Side-chain replacements in a nanobody against a DUF5615 family PIN-like protein

The target was a DUF5615 family PIN-like protein from Pseudomonadota, with the sequence: MKFFFDNNLPPALAKALHALSEPTGHSASHLRDMFPAAIPDAEWIDALASESGWSIVTHDKLNKGLEREALRRAGLIVFFLDRGWSNHSFWDKAHNLVRWCPRIIDQSGGMRGGAAFKVPYNFSGKGQFEQVIL

The starting nanobody, numbered sequentially along its chain rather than by an antibody scheme, was: EVQLVESGGGQVETGGSLRLSCQASGSISDLDQMAWFRQRPGKEREFVATIQIENGITTYGSSVKGRFTISRDNAKSTVYLQMNSLKPEDTAVYYCYARRGDTVSWGQGTQVTVSS

Here is the predicted structure of the unmutated complex.
């Protein structure tokens, strides 16, 4: 699986998750390493939709206007980090996202067509996602 | 800061081809990425293609993927946009873009006109 991190998440975090994921055949890429920073959100969503195997990880809701329509049209898998991720340090976010990473990979691996999930900050139990409607 | 100069624009018929060039004032090996944007009449500037200078990875806007190819020549400090199978909707001013760290540079643009 290929995971895409938008500008709302640090590039260093995407690089770290790439290194952890690569041995098992998965990758992570940050927006700044694929697109110019000036790219509108709808345009990178459409660009990713033209390729198979992309899942999006974002702190931004991307749920308004052109961005929402682009996500619906794209048929991509989207993981929204919920509001519980706010006000945590880089290292705390990194710790929790690394914990969530295997579950995110598993969720995306068997899916076809678009889906959106809300990822809580704290991992508990087997790592349950709330599926949300775009 | 790098200076960028586009060339190669012009008029071409539908189905035709053009190659744009963007020459940078210094070595492009020091840049993180170069890209092409375009502004169609009455529209906002939009992404066309980008290339990461260090590793050569390219990405394309959905409307041009499969028809346009971005490439570079480090020795000439130049980035190219090969545009094939041109359509009237590709008519725009095409802008070169470069980034090093947080510093962004834009070219002044070159006009491409695709006639029916």

All structures and statements about binding here came from computation, not from experiment.

The first step made the replacement Q33E in CDR1, where the glutamine hydrogen-bonded to the backbone of target R32. Predicted binding was greatly reduced, and the variant could not be placed reliably on the target. Glutamate is close to glutamine in size but cannot donate a hydrogen bond, so it probably made a poor partner for a backbone carbonyl. The starting design remained the template, the best design so far and the basis for the next variant.

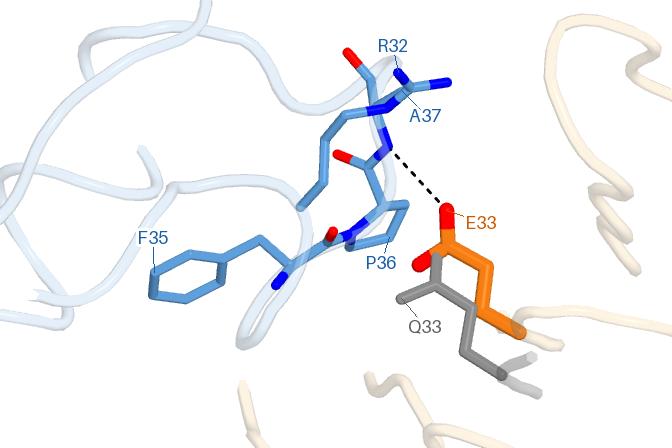
Q33E is shown near target R32, F35, P36 and A37, with the old side chain gray, the new one orange and target residues blue. These views use one predicted model apiece and draw its polar contacts as dashes; the text follows the consensus of the predictions, so the two can differ.

The second step paired Q33E with D102K in CDR3, where the aspartate formed a salt bridge with target R32. Again predicted binding was sharply reduced, and no dependable complex emerged. A lysine might repel the arginine, but Q33E had been damaging enough by itself to hide any cost of this charge reversal.

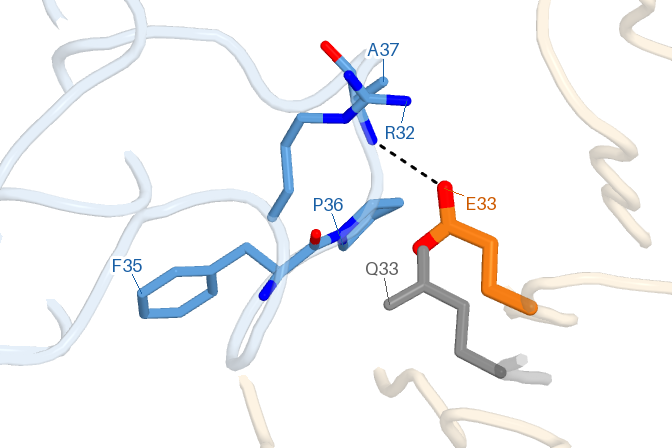
The Q33E replacement from this pair is shown beside target R32 and F35 to A37.

Next, Q33F was combined with T50Y in CDR2, changing the glutamine bonded to target R32 and a threonine that rested against target P36. The result was a large reduction in predicted binding, with no trustworthy binding mode. Phenylalanine cannot reproduce the hydrogen bond, and either ring may have crowded the target loop around P36, although the effects were not separated.

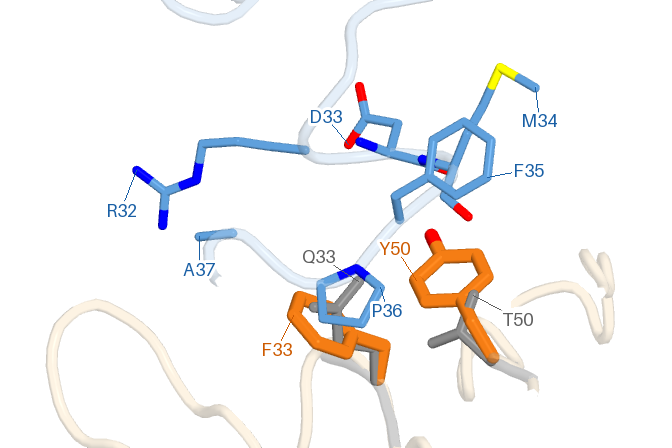
Q33F and T50Y are overlaid on the template's pose, with target R32 to A37.

The fourth step introduced A35K and T59A. Binder A35, in CDR1, only grazed target P36, whereas T59, in CDR2, lay against target M34 and F35 and hydrogen-bonded to the M34 backbone. Predicted binding was strongly reduced, and the nanobody's position became uncertain. A long, charged side chain beside the proline could have been responsible, as could the loss of the threonine's contacts.

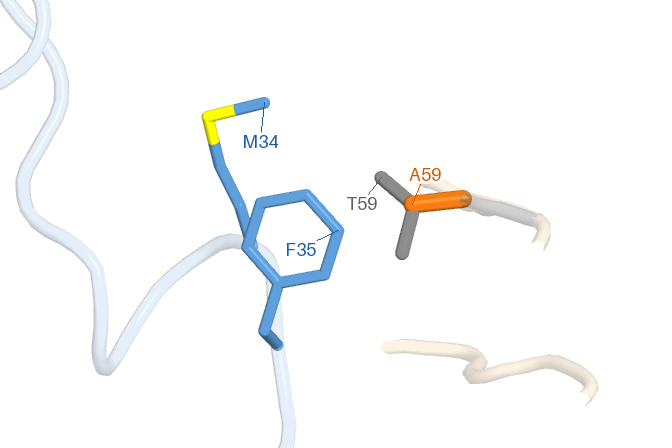
T59A is superimposed on the template's pose beside target M34 and F35.

T50R, Q52N and R99Y were then made together. In the template, T50 touched target P36, Q52 in CDR2 touched target D33, and R99 in CDR3 hydrogen-bonded to the backbone of target R32 despite their like charges. This combination greatly reduced predicted binding and left no reliable structure to inspect. Any relief of charge repulsion was apparently outweighed, perhaps by the bulk of arginine at position 50, the shorter reach of asparagine or the loss of the R99 bond.

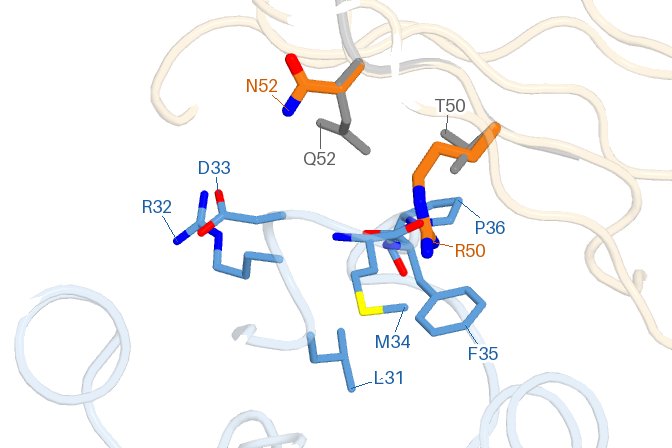
T50R and Q52N are laid onto the template's pose, with target L31 to P36.

In the sixth step, Y97R and D102V replaced a CDR3 tyrosine lying against target P36 and the aspartate paired with target R32. Predicted binding was reduced by a wide margin, and no convincing arrangement was found. Aromatic rings pack well against proline and valine cannot form a salt bridge, so either replacement could have removed useful chemistry.

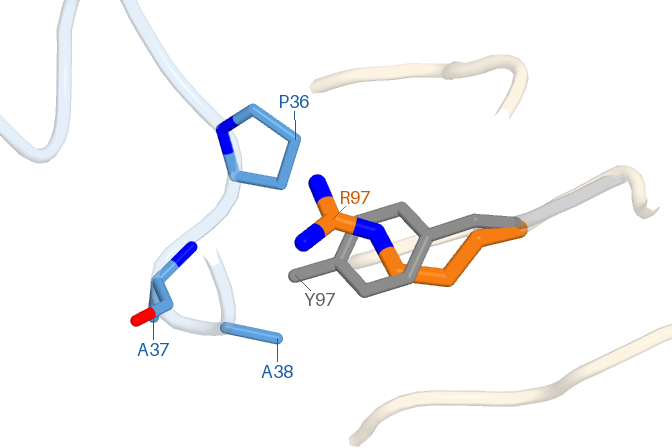
Y97R is overlaid on the template's pose near target P36, A37 and A38.

The seventh step, R100E, reversed the charge of a CDR3 residue with no persistent target contact. Predicted binding was essentially unchanged, and the template was kept. The glutamate also stayed clear of the target, which suggested that charge at this position mattered little.

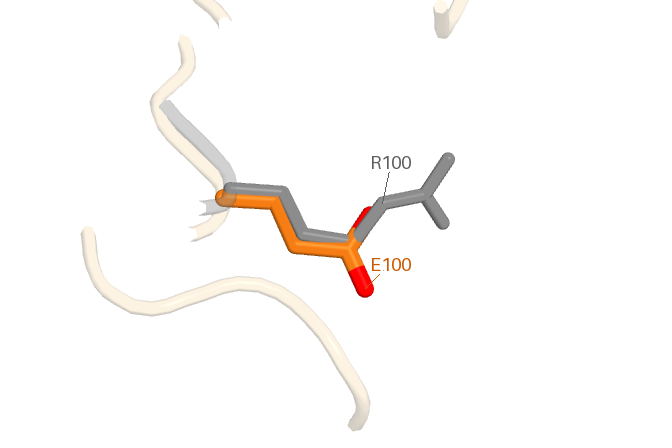
R100E is shown with no target residue close enough to be drawn.

The eighth step combined R100E with M34A in the binder's CDR1 and T103V in CDR3. None of the original residues touched the target consistently. Predicted binding improved, and the variant became the template with all three replacements. The new side chains made no lasting contact either, so direct contacts did not explain the gain. Since R100E alone had been neutral, M34A, T103V or the combination may have adjusted the binding loops. In this template, Q33 also bonded to the backbone of target F35, and Q52 to that of target D33.

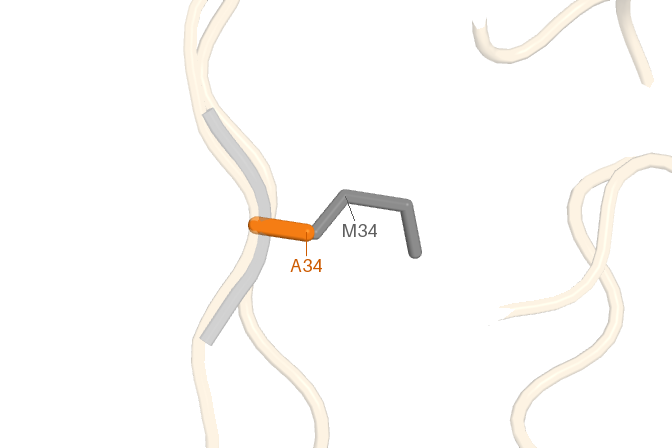
Binder M34A is shown with no target residue within drawing range.

The ninth step applied Q33E, Q52M and I57D. Q33 bonded to the target backbone at R32 and F35, Q52 both touched and bonded to target D33, and I57 in CDR2 had no stable contact. A large reduction in predicted binding followed, without a credible docked structure. This agreed with the earlier behaviour of Q33E and revealed little about the other two replacements.

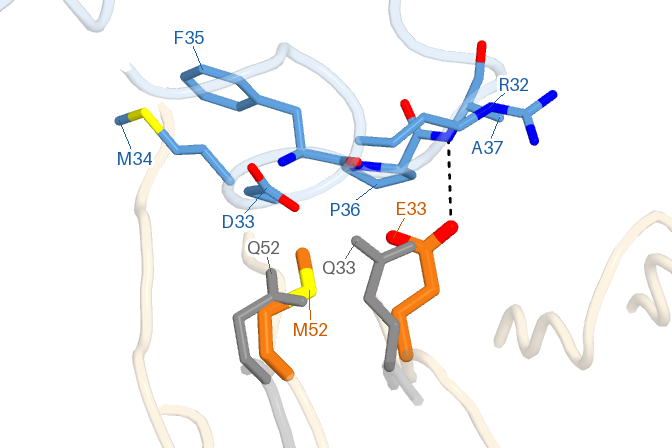
Q52M and Q33E are shown alongside target R32 to A37.

Q52L, Y97M and D102L came next, altering the binder's partners for target D33, P36 and R32, respectively. Predicted binding was severely reduced, and the complex could not be modelled with confidence. The new side chains offered no amide, aromatic ring or negative charge, and hydrophobicity was probably a poor substitute for at least one of these.

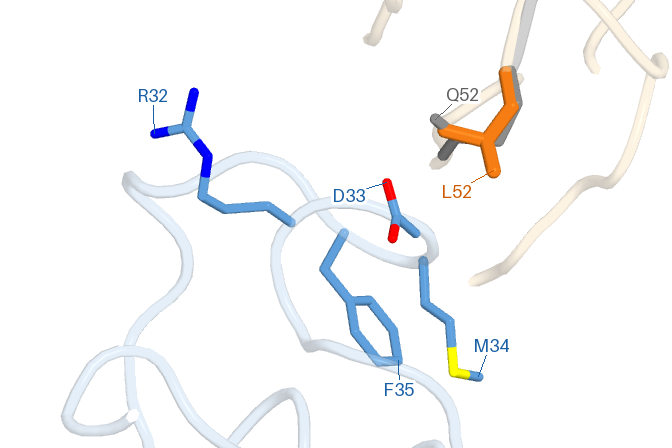
Q52L is superimposed on the template's pose beside target R32 to F35.

The eleventh step, T59L, exchanged the threonine that lay against target M34 and F35 and bonded to the M34 backbone. It left predicted binding about the same and was not adopted. Leucine gave up the hydrogen bond but kept the packing and reached target L48, E51 and W54. Elsewhere, Q33 traded its backbone bond with target R32 for one with target M34, framework F37 lost target A38, and Q52 lost its bond to target D33. The wider packing seemed to offset these losses and no more.

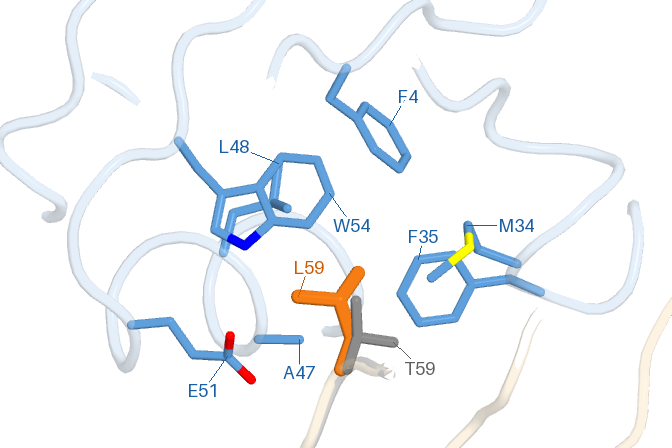
T59L is shown with the old binder laid onto the new pose, among target residues including M34, F35, L48, E51 and W54.

With D102P, the aspartate salt-bridged to target R32 was replaced on its own. Predicted binding was reduced. Proline made no sustained target contact, and hydrogen bonds were lost from R99 to target R32, from Q52 to target D33 and from framework K65 to target S50. The salt bridge probably helped to seat the nanobody, although proline might also have distorted CDR3.

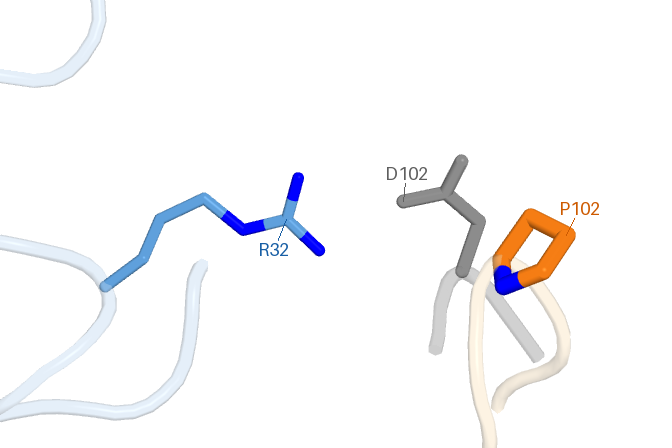
D102P is shown next to target R32.

The thirteenth step, Q33V, put a short, branched residue in place of the glutamine bonded to the backbone of target R32 and F35. Predicted binding was heavily reduced, with no well-defined placement on the target. Like glutamate and phenylalanine, valine lacks a side-chain hydrogen-bond donor, which strengthened the inference that this position needed one.

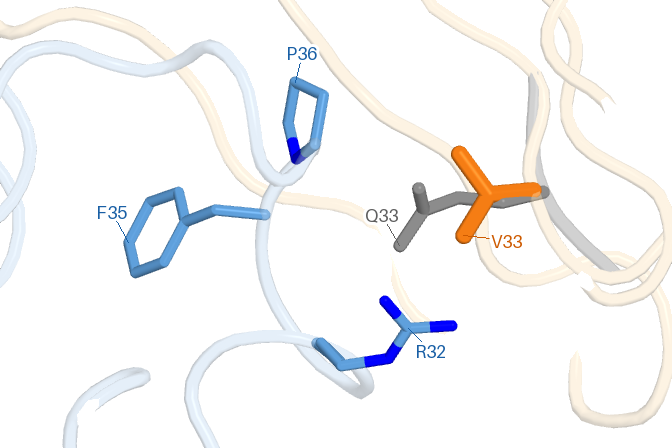
Q33V is overlaid on the template's pose near target R32, F35 and P36.

T50D then changed only the threonine resting against target P36. This too greatly reduced predicted binding, and the binding mode was unresolved. Burying a carboxylate against proline would be expected to be costly. Together with the variants carrying tyrosine or arginine here, the result pointed to a preference for a small, uncharged residue.

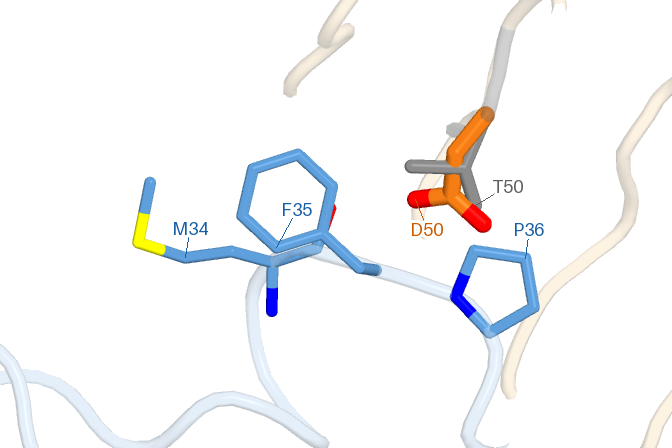
T50D is shown beside target M34, F35 and P36.

The fifteenth step joined I57T to T59L. I57 had no regular target contact, while T59 met target M34 and F35 as before. Predicted binding was improved, and both replacements entered the template. L59 lay against target M34, F35 and E51, while T57 remained out of steady contact. Binder F37 gained target I39, and Q52 moved its packing and backbone bond from target D33 to target M34. Because T59L alone had been neutral, I57T appeared to matter in this setting, possibly by letting CDR2 settle differently, but it was never tried by itself.

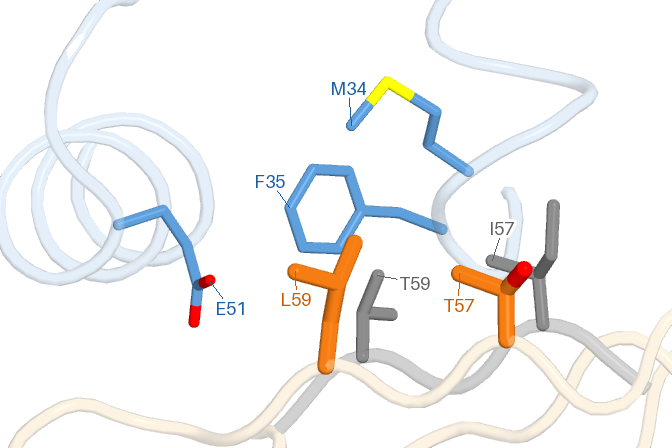
T59L and I57T are shown with target M34, F35 and E51.

In the sixteenth step, I53F enlarged a CDR2 residue that did not engage the target consistently. An improvement in predicted binding followed, and F53 was carried into the template. The phenylalanine made no stable target contact, but neighbouring Q52 regained its packing against target D33. An indirect effect on loop shape was plausible, though the contacts did not establish it.

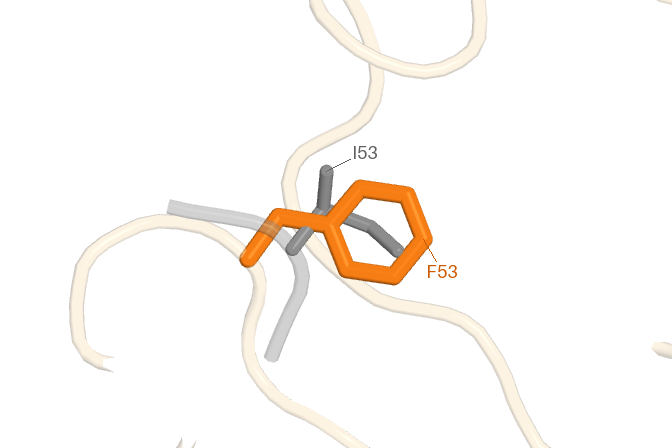
I53F is shown with no target residue near enough to appear.

The seventeenth step, A35V, replaced an alanine that by now sat against target P36. Predicted binding was greatly reduced, and the template was retained. Valine still touched the proline, but the surrounding contacts shifted. Q33 gained a bond to the backbone of target D33 and packing against target F35, and T50 bonded to the backbone of target M34. Binder F37 lost target A38 and I39, and framework E46 no longer lay near the like-charged target E43. The extra bulk probably displaced the target loop, at a cost that the new bonds and eased repulsion did not repay.

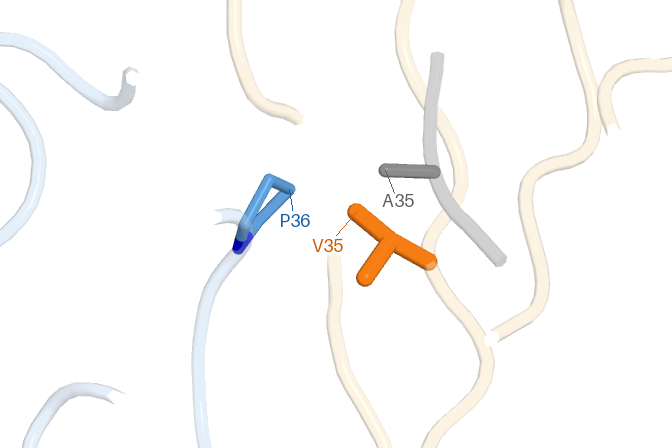
A35V is shown against target P36.

The best design overall came from the sixteenth step. It carried M34A, I53F, I57T, T59L, R100E and T103V, its interface was modelled confidently, and its predicted binding was greatly improved over the start. Its sequence was: EVQLVESGGGQVETGGSLRLSCQASGSISDLDQAAWFRQRPGKEREFVATIQFENGTTLYGSSVKGRFTISRDNAKSTVYLQMNSLKPEDTAVYYCYAREGDVVSWGQGTQVTVSS

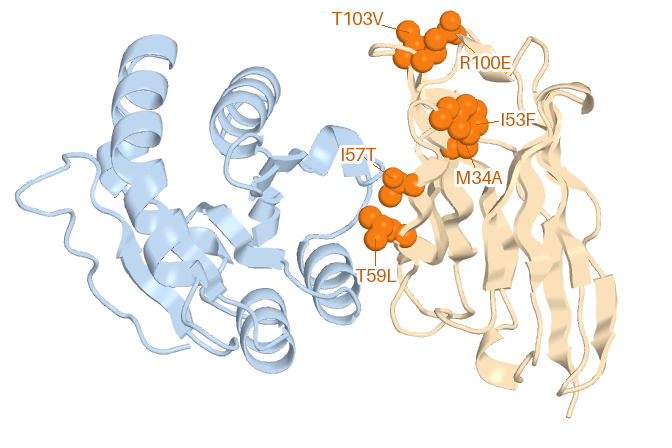
The final complex is shown with the target pale blue, the binder pale orange and the side chains that differ from the start as orange spheres.

Taken together, the predictions favoured a binder that fitted closely around the target loop from F35 to I39. Target P36 was held by the small, uncharged binder residues A35 and T50 and the aromatic F37, F47 and Y97, with W106 against target A38, although F37, F47 and W106 were never varied. The adjoining stretch, target R32 to M34, was matched by polar groups: hydrogen-bond donors to its backbone at Q33, Q52 and R99, and an acid at position 102 for the arginine. Of these polar residues, only Q33 and D102 were tested singly. Position 59 accepted threonine or leucine against target M34 and F35, and the unvaried K65 engaged target S50 and E51.

The predictions disfavoured losing the amide at binder position 33, enlarging position 35, placing charge or probably bulk at position 50, and removing the acid at position 102. They favoured preserving this core and varying nearby loop residues without steady target contact, since every step that improved predicted binding included such a replacement.